Student: The target is NTF2-related export protein 2-like, from Ctenocephalides felis: MEQIDNNTACQVAEAFVKVYYETMDKRRHGMADLYLDTGILVWNGNSSSGKEAIQKYLSDLPPSEHLTLTLDAQPVTGEEVGSQPTVLITVSGRVKYNPESTNVTRIPFFQNFLLTCQAGIWYIVSDTVRHQR

The starting nanobody, numbered sequentially, is: QVQLVESGGGLVQPGGSLRLSCAASRSFDDLFYSGWYRQAPGKERESVASHPRIGYPQYADSVKGRFTISRDNAKNTVYLQMNSLKPEDTAVYYCTTRELGKKELSWGQGTQVTVSS

Modelled complex:
Amino acid sequence: MEQIDNNTACQVAEAFVKVYYETMDKRRHGMADLYLDTGILVWNGNSSSGKEAIQKYLSDLPPSEHLTLTLDAQPVTGEEVGSQPTVLITVSGRVKYNPESTNVTRIPFFQNFLLTCQAGIWYIVSDTVRHQR
Amino acid sequence: QVQLVESGGGLVQPGGSLRLSCAASRSFDDLFYSGWYRQAPGKERESVASHPRIGYPQYADSVKGRFTISRDNAKNTVYLQMNSLKPEDTAVYYCTTRELGKKELSWGQGTQVTVSS
């Protein structure tokens, strides 16, 4: 059985979310390393597929400062995910873009990650983010 | 450019233990993974152990259960604890890293481990 339990899924999610937003906010050039070669990013409806397209899209976004407020994680099982450990993560929070500027407000966001583990490394299979207007 | 300095190698009898250390010039927050390779005389360099930024350590089958990789993030140092050493473990051991956003590995200069009676 290659399914992970709920405690492990939560531990993975907490570690991953910390790394994701620190990388996004402070080390944006390294974002692509978090994704599978076949990873998909959907950013407010805009799709980018593969590490290079994802890196370019994210690098073109303004600097950011994320605050995570909620985190939910669950292991995912079944034929669709195959035999590799897989975790679904849901995050809500707020983000500032161009945080050094005056009159910048925090925008609510919701984000879902599907992660899978290959050779001991957790990678993003899909990443969907929506900002509230 | 990441600079890596290994230490802790030496001569040890079969069944003995050694702990290798590798100090990195960069914070582990800047690295995608760290690891150890080894090269025995006349053989190709092979991966021994790795520790990813997110995930679990991985080991070569020949060292599972005997070697343990670990990290001290405050010291930017990765360790390889080698127990139950065998003559087959004799090699030069190299610390490696890959920086976030880069394709190439960075390598240390290596430290000799010799397991002999």

Tutor: Every structure and binding effect discussed here is a computed prediction, not a measurement.

Student: What happens with Leu31 to Phe and Tyr33 to Ile in the binder's CDR1? Neither old residue has a steady target contact.

Tutor: The design ranks far higher and becomes the reference. Phe31 makes no steady contact either, and Ile33 only grazes target Ile121. However, binder Tyr56 gains packing on target Gly120 and a hydrogen bond to Trp122. The benefit may be indirect, through loop positioning.

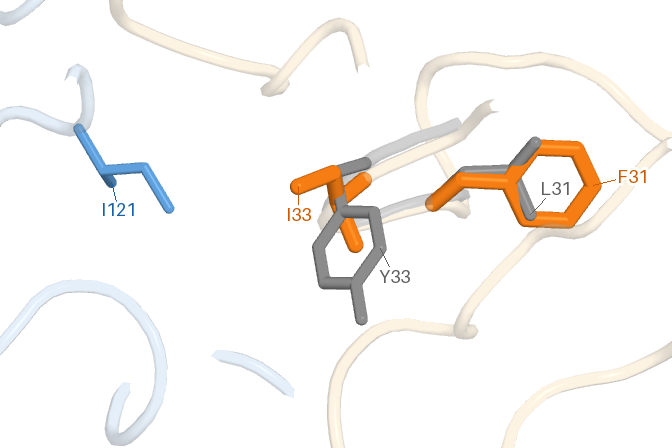
Tyr33 to Ile and Leu31 to Phe near target Ile121, with old side chains gray, new ones orange and target residues blue. Dashes in these pictures mark polar contacts in a single prediction; the text counts only contacts that most of the models share.

Student: What about Phe32 to His and Gln58 to Ser? Phe32 packs against target Asp33, Ile121 and Tyr123; Gln58, in CDR2, against Ala119 and Gly120.

Tutor: It ranks far lower than the reference. His32 keeps only target Asp33, Ser58 hydrogen-bonds to the Ala119 backbone, and binder Tyr56 loses its bond to Trp122. Polar histidine probably suits the hydrophobic strand surface poorly.

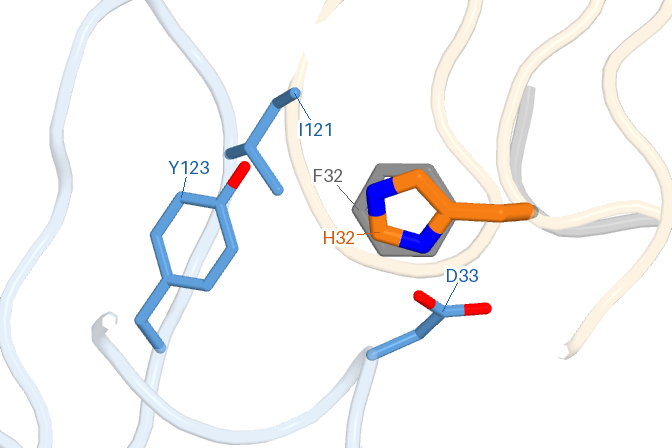
Phe32 to His, with target Asp33, Ile121 and Tyr123.

Student: And Asp29 to Ile with Gly55 to Met? Asp29 forms a salt bridge and backbone hydrogen bond with target Arg27, near the like-charged Glu22. Gly55 brushes target Gly120, Ile121 and Trp122.

Tutor: This is far less likely to bind, by the model. No reliable pose emerges, so contacts cannot explain the result.

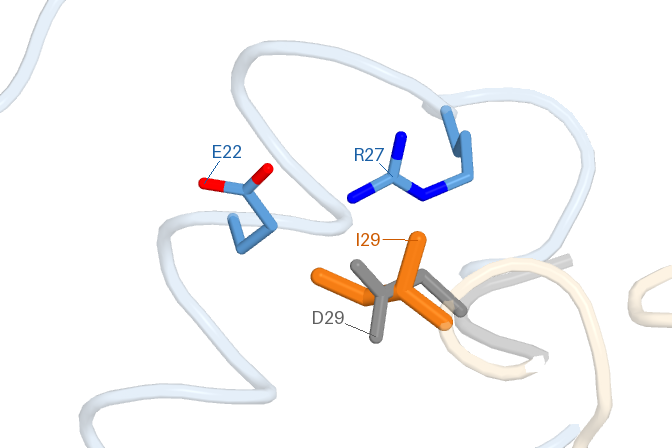
Asp29 to Ile, with target Glu22 and Arg27.

Student: Suppose those same residues change differently: Asp29 to Met and Gly55 to Leu.

Tutor: That is expected to reduce affinity greatly. Met29 packs on target Glu22 and Arg27 but cannot form the salt bridge. Leu55 reaches the target helix at Gln11, Val12 and Ala15, while binder Pro52 leaves Ile121 and binder Arg53 leaves Val19. A side chain at 55 may displace CDR2.

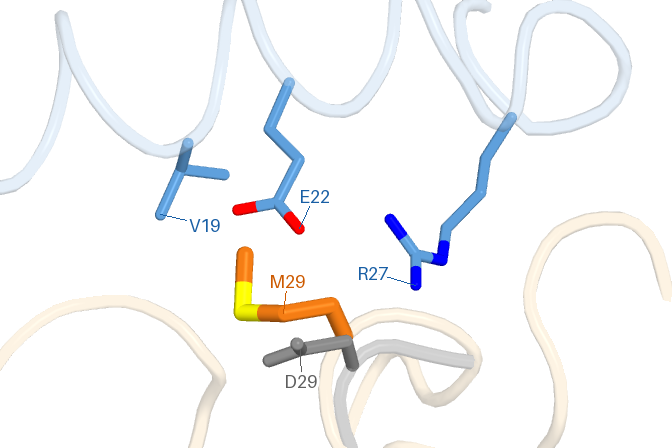
Asp29 to Met, with target Val19, Glu22 and Arg27.

Student: How about Arg53 to His and Gln58 to Glu? Arg53 packs on target Val19 and hydrogen-bonds to Thr23, close to positive Arg27. Gln58 rests on target Ala119 and Gly120.

Tutor: The pair ranks much lower. His53 keeps Val19 without the Thr23 bond, and Glu58 packs as before. Binder Tyr56 again loses its hydrogen bond to target Trp122, which may contribute.

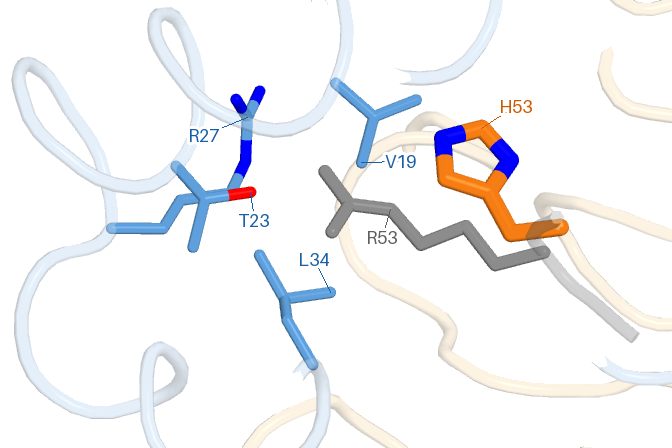
Arg53 to His, with target Val19, Thr23 and Arg27.

Student: Take Pro52 to Leu and Ile54 to Met. Pro52 touches target Ile121. Ile54 packs on target Phe16, Val19 and Trp122, and pairs backbone to backbone with Trp122.

Tutor: Affinity is expected to fall sharply. Leu52 still touches Ile121, and Met54 keeps everything except the Trp122 packing. Elsewhere, binder Phe32 loses target Tyr123, and binder Tyr56 loses its Gly120 packing and Trp122 bond. Proline's rigidity may help hold these neighbours in place.

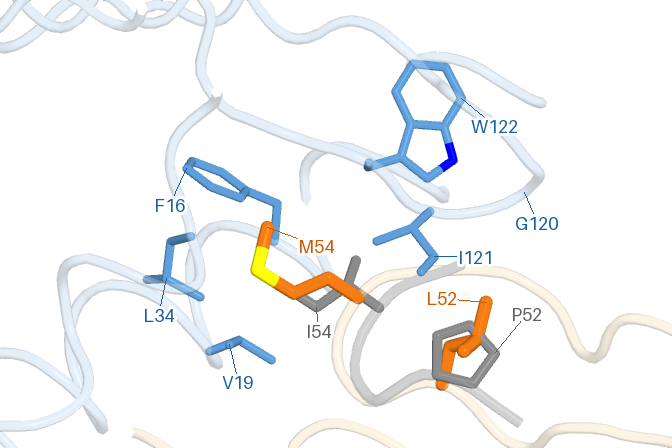
Ile54 to Met and Pro52 to Leu, with target Phe16, Val19, Ile121 and Trp122.

Student: What of Ser27 to Asn and Ile54 to Lys? Binder Ser27 just skims target Arg27, while Ile54 occupies that hydrophobic patch.

Tutor: By the model, binding is much less likely. Asn27 has no steady contact. Lys54 retains the backbone pairing but packs only on target Phe16. A charge is probably costly among these nonpolar side chains.

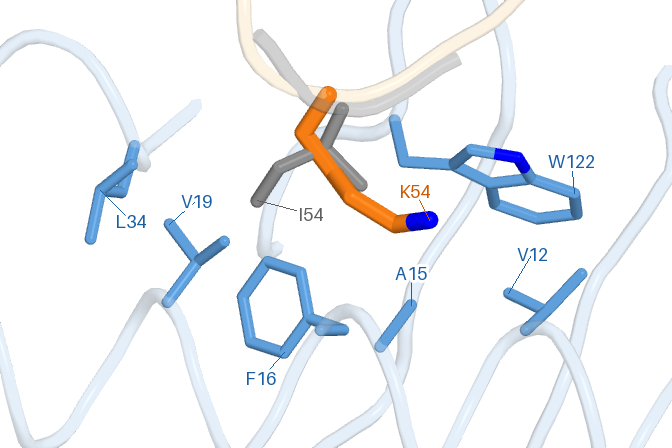
Ile54 to Lys, with target Phe16, Val19 and Trp122.

Student: And Phe32 to Leu with Tyr56 to Phe? Phe32 covers target Asp33, Ile121 and Tyr123. Tyr56 packs on target Cys117, Gly120 and Trp122, hydrogen-bonding to Trp122 and the Gly120 backbone.

Tutor: This design ranks far lower. Leu32 touches only Asp33, Phe56 shifts to target Thr8 and Val12, and binder Ile54 loses its backbone pairing. The tyrosine hydroxyl may help anchor the loop.

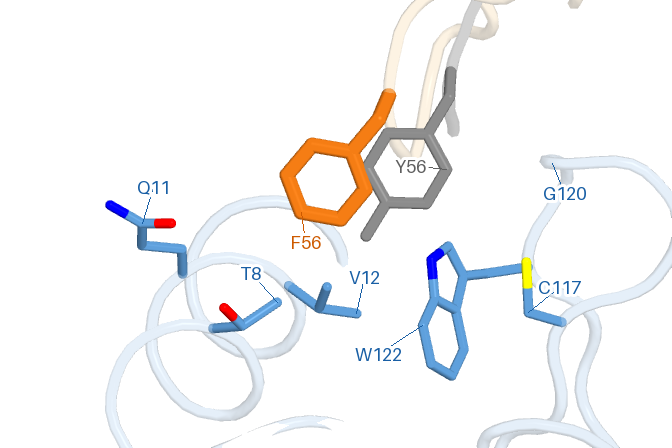
Tyr56 to Phe, with target Thr8, Val12, Gly120 and Trp122.

Student: What about Asp30 to Tyr and Tyr56 to Asn? Asp30 salt-bridges to target Arg27, and Tyr56 lies against Cys117, Gly120 and Trp122.

Tutor: They are expected to reduce affinity substantially. Tyr30 packs on Arg27 without complementing its charge. Asn56 keeps only the backbone bond to target Gly120, presumably being too small to replace the ring.

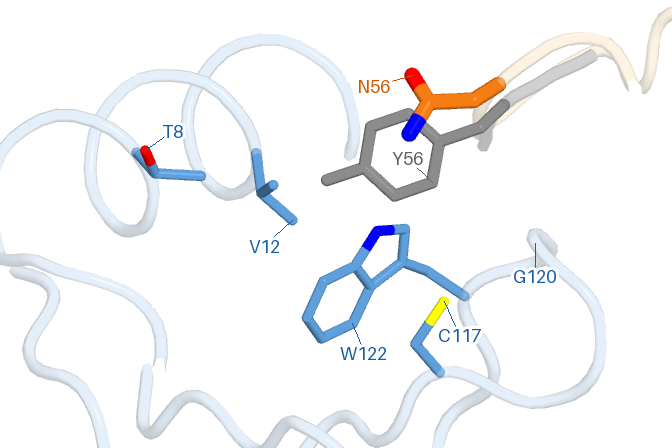
Tyr56 to Asn, with target Cys117, Gly120 and Trp122.

Student: How about Arg53 to Leu and Ile54 to Leu? Arg53 meets target Val19 and Thr23 near Arg27, and Ile54 meets Phe16, Val19 and Trp122.

Tutor: This ranks higher and becomes the reference, carrying Phe31 and Ile33 along. Leu53 keeps Val19, giving up both the Thr23 bond and the like-charge pairing with Arg27. Leu54 packs on target Ala15, Phe16 and Val19, its backbone still bonded to Trp122. Less repulsion and a better helix fit could each help, even though binder Asp29 and Leu100 lose contacts with target Arg27.

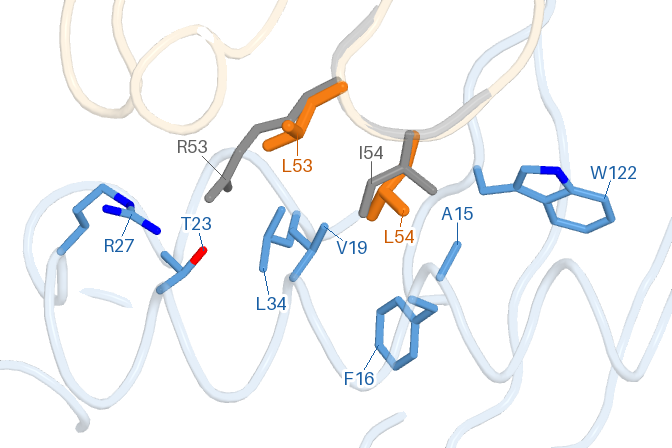
Ile54 to Leu and Arg53 to Leu, with target Ala15, Phe16, Val19 and Arg27.

Student: Now Leu54 to Phe and Gly101 to Arg? Leu54 sits against that helix, and the backbone of Gly101, in CDR3, hydrogen-bonds to target Asp33.

Tutor: The design is far less likely to bind, by the model. Its placement is uncertain, though either larger side chain might crowd the interface.

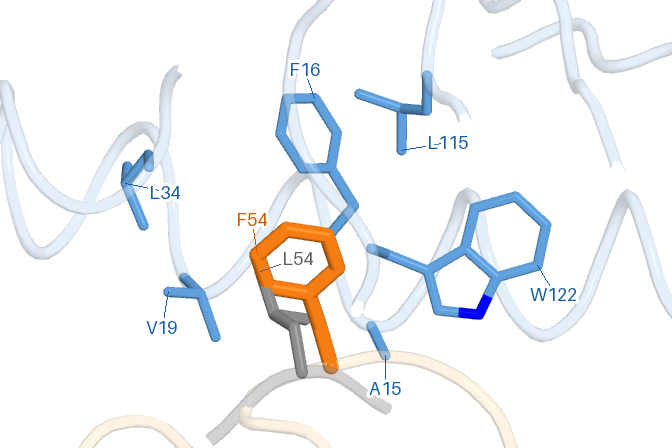
Leu54 to Phe, with target Ala15, Phe16, Val19 and Trp122.

Student: And Leu54 to Ile with Gly55 to Ile? Leu54 contacts target Ala15, Phe16 and Val19, while Gly55 lightly touches Gly120 through Trp122.

Tutor: It ranks far below the reference. Ile54 packs on target Val12, Phe16 and Trp122 without the backbone pairing, and Ile55 meets Ala15. Binder Tyr56 loses its hydrogen bonds to Gly120 and Trp122. Again, bulk at 55 seems to shift the loop.

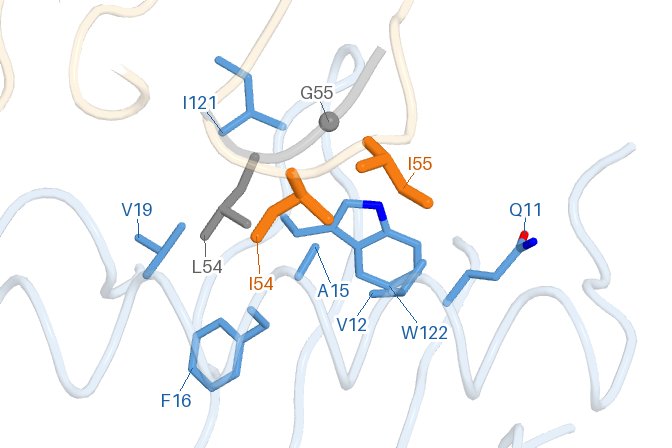
Leu54 to Ile and Gly55 to Ile, with target Val12, Ala15, Phe16 and Trp122.

Student: Consider Phe32 to Pro and Tyr56 to Phe. Phe32 rests on target Asp33, Ile121 and Tyr123, and Tyr56 bonds to Gly120 and Trp122.

Tutor: A large loss of affinity is expected. There is no trustworthy pose to interpret, but losing one ring and the other's hydroxyl could weaken both anchors.

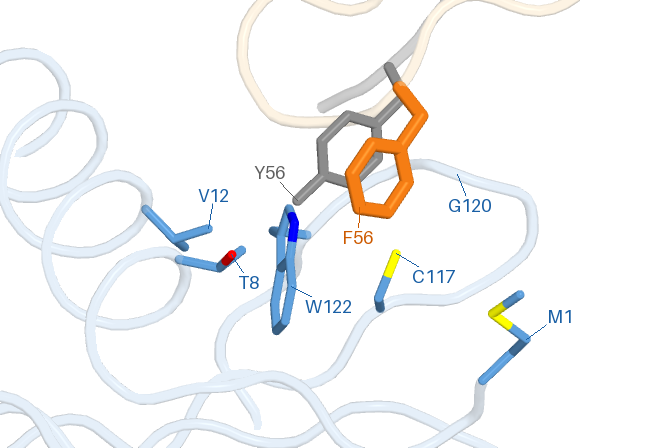
Tyr56 to Phe, with target Cys117, Gly120 and Trp122.

Student: What about Leu54 to Ile and Tyr56 to Leu? These residues cover the target's helix patch and its Cys117, Gly120 and Trp122, respectively.

Tutor: The design ranks much lower. Ile54 recovers its earlier contacts, while Leu56 keeps only the backbone bond to target Gly120. Since isoleucine served at 54 in earlier references, losing tyrosine is the likelier main cause.

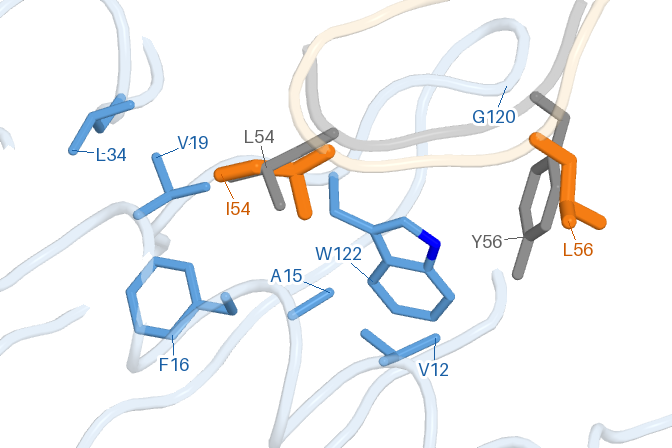
Leu54 to Ile and Tyr56 to Leu, with target Phe16, Val19, Gly120 and Trp122.

Student: And Gln58 to Pro with Leu100 to Lys? Gln58 now only grazes target Ala119 and Gly120, and Leu100 packs on target Asp33.

Tutor: Binding is far less likely, by the model, and no dependable pose is found. Proline might distort the binder's backbone, or lysine might be repelled by target Arg27; both are conjecture.

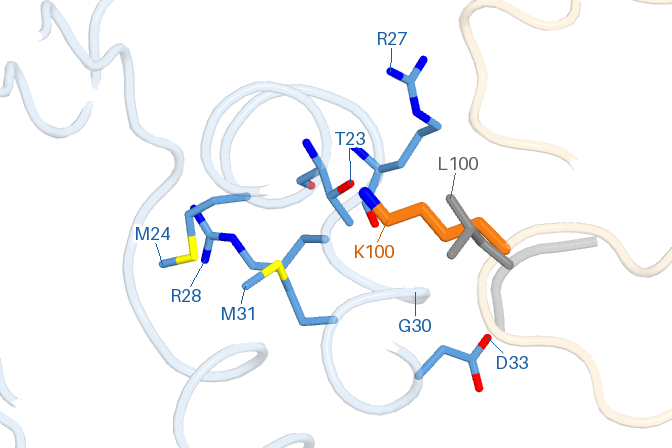
Leu100 to Lys, overlaid on the earlier design's pose, with target Arg27 and Asp33.

Student: How about Phe32 to Leu and Leu54 to Phe? Phe32 spans target Asp33, Ile121 and Tyr123; Leu54 spans Ala15, Phe16 and Val19.

Tutor: That ranks far lower. Phe54 loses target Val19 but adds Val12, Leu115 and Trp122, while Leu32 again keeps only Asp33. Broader packing at 54 apparently cannot offset the lost contacts, or the ring itself fits poorly.

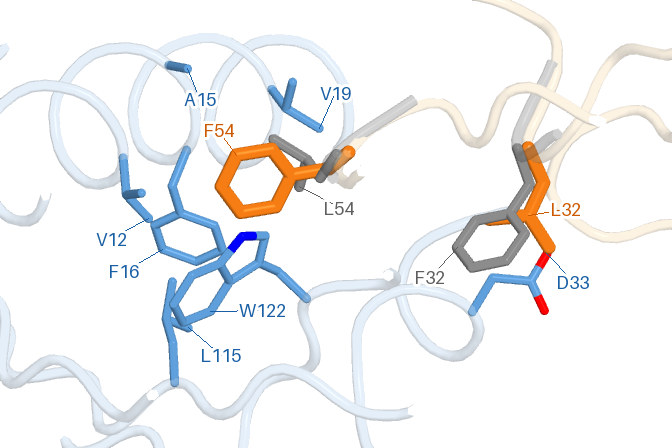
Leu54 to Phe and Phe32 to Leu, with target Phe16, Val19, Asp33 and Trp122.

Student: What of Ile33 to Phe and Gly55 to Asp? Both binder residues lie lightly against target Ile121, Gly55 also against Gly120 and Trp122.

Tutor: They are expected to reduce affinity markedly. Without a credible pose the cause is unclear, although every replacement of Gly55 has accompanied a large drop.

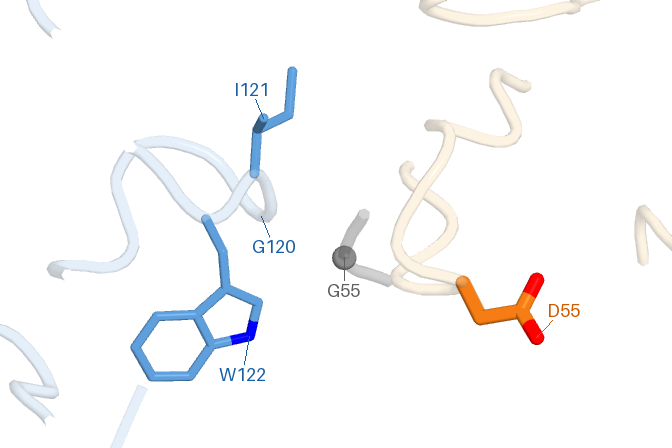
Gly55 to Asp, overlaid on the earlier design's pose, with target Gly120, Ile121 and Trp122.

Student: And Pro52 to Phe with Leu54 to Arg? Pro52 packs on target Ile121, and Leu54 on Ala15, Phe16 and Val19.

Tutor: This ranks far lower, with no convincing placement. As with lysine, a charge at 54 probably suits the hydrophobic patch badly.

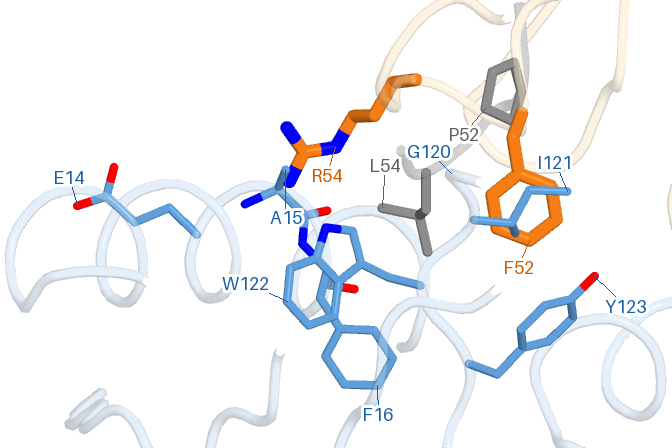
Leu54 to Arg and Pro52 to Phe, overlaid on the earlier design's pose, with target Ala15, Phe16, Ile121 and Trp122.

Student: Which design is best overall?

Tutor: The one carrying Leu31 to Phe, Tyr33 to Ile, Arg53 to Leu and Ile54 to Leu. It ranks far higher than the start, with a confidently predicted interface: QVQLVESGGGLVQPGGSLRLSCAASRSFDDFFISGWYRQAPGKERESVASHPLLGYPQYADSVKGRFTISRDNAKNTVYLQMNSLKPEDTAVYYCTTRELGKKELSWGQGTQVTVSS

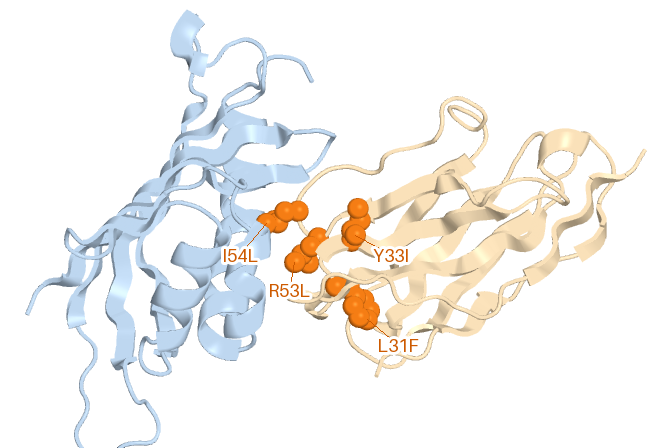
The final complex, with the target pale blue, the binder pale orange and side chains that differ from the start as orange spheres.

Student: So what does this target want from a binder?

Tutor: Changes came in pairs, so individual preferences are inferred. In CDR2, the predictions favor leucines at 53 and 54 against the target helix bearing Ala15, Phe16 and Val19, with the backbone of 54 bonded to Trp122. They favor Pro52 on target Ile121, glycine at 55, and Tyr56 packing and hydrogen-bonding at Gly120 and Trp122.

In CDR1, they favor Phe31 with Ile33, an aromatic Phe32 over target Ile121 and Tyr123, and acidic Asp30 facing target Arg27. In CDR3, Arg98 salt-bridges to target Asp33, supported by Leu100 packing and the Gly101 backbone. They disfavor charge at 54, any side chain tried at 55, bulkier residues at 52, and replacing Phe32 or Tyr56.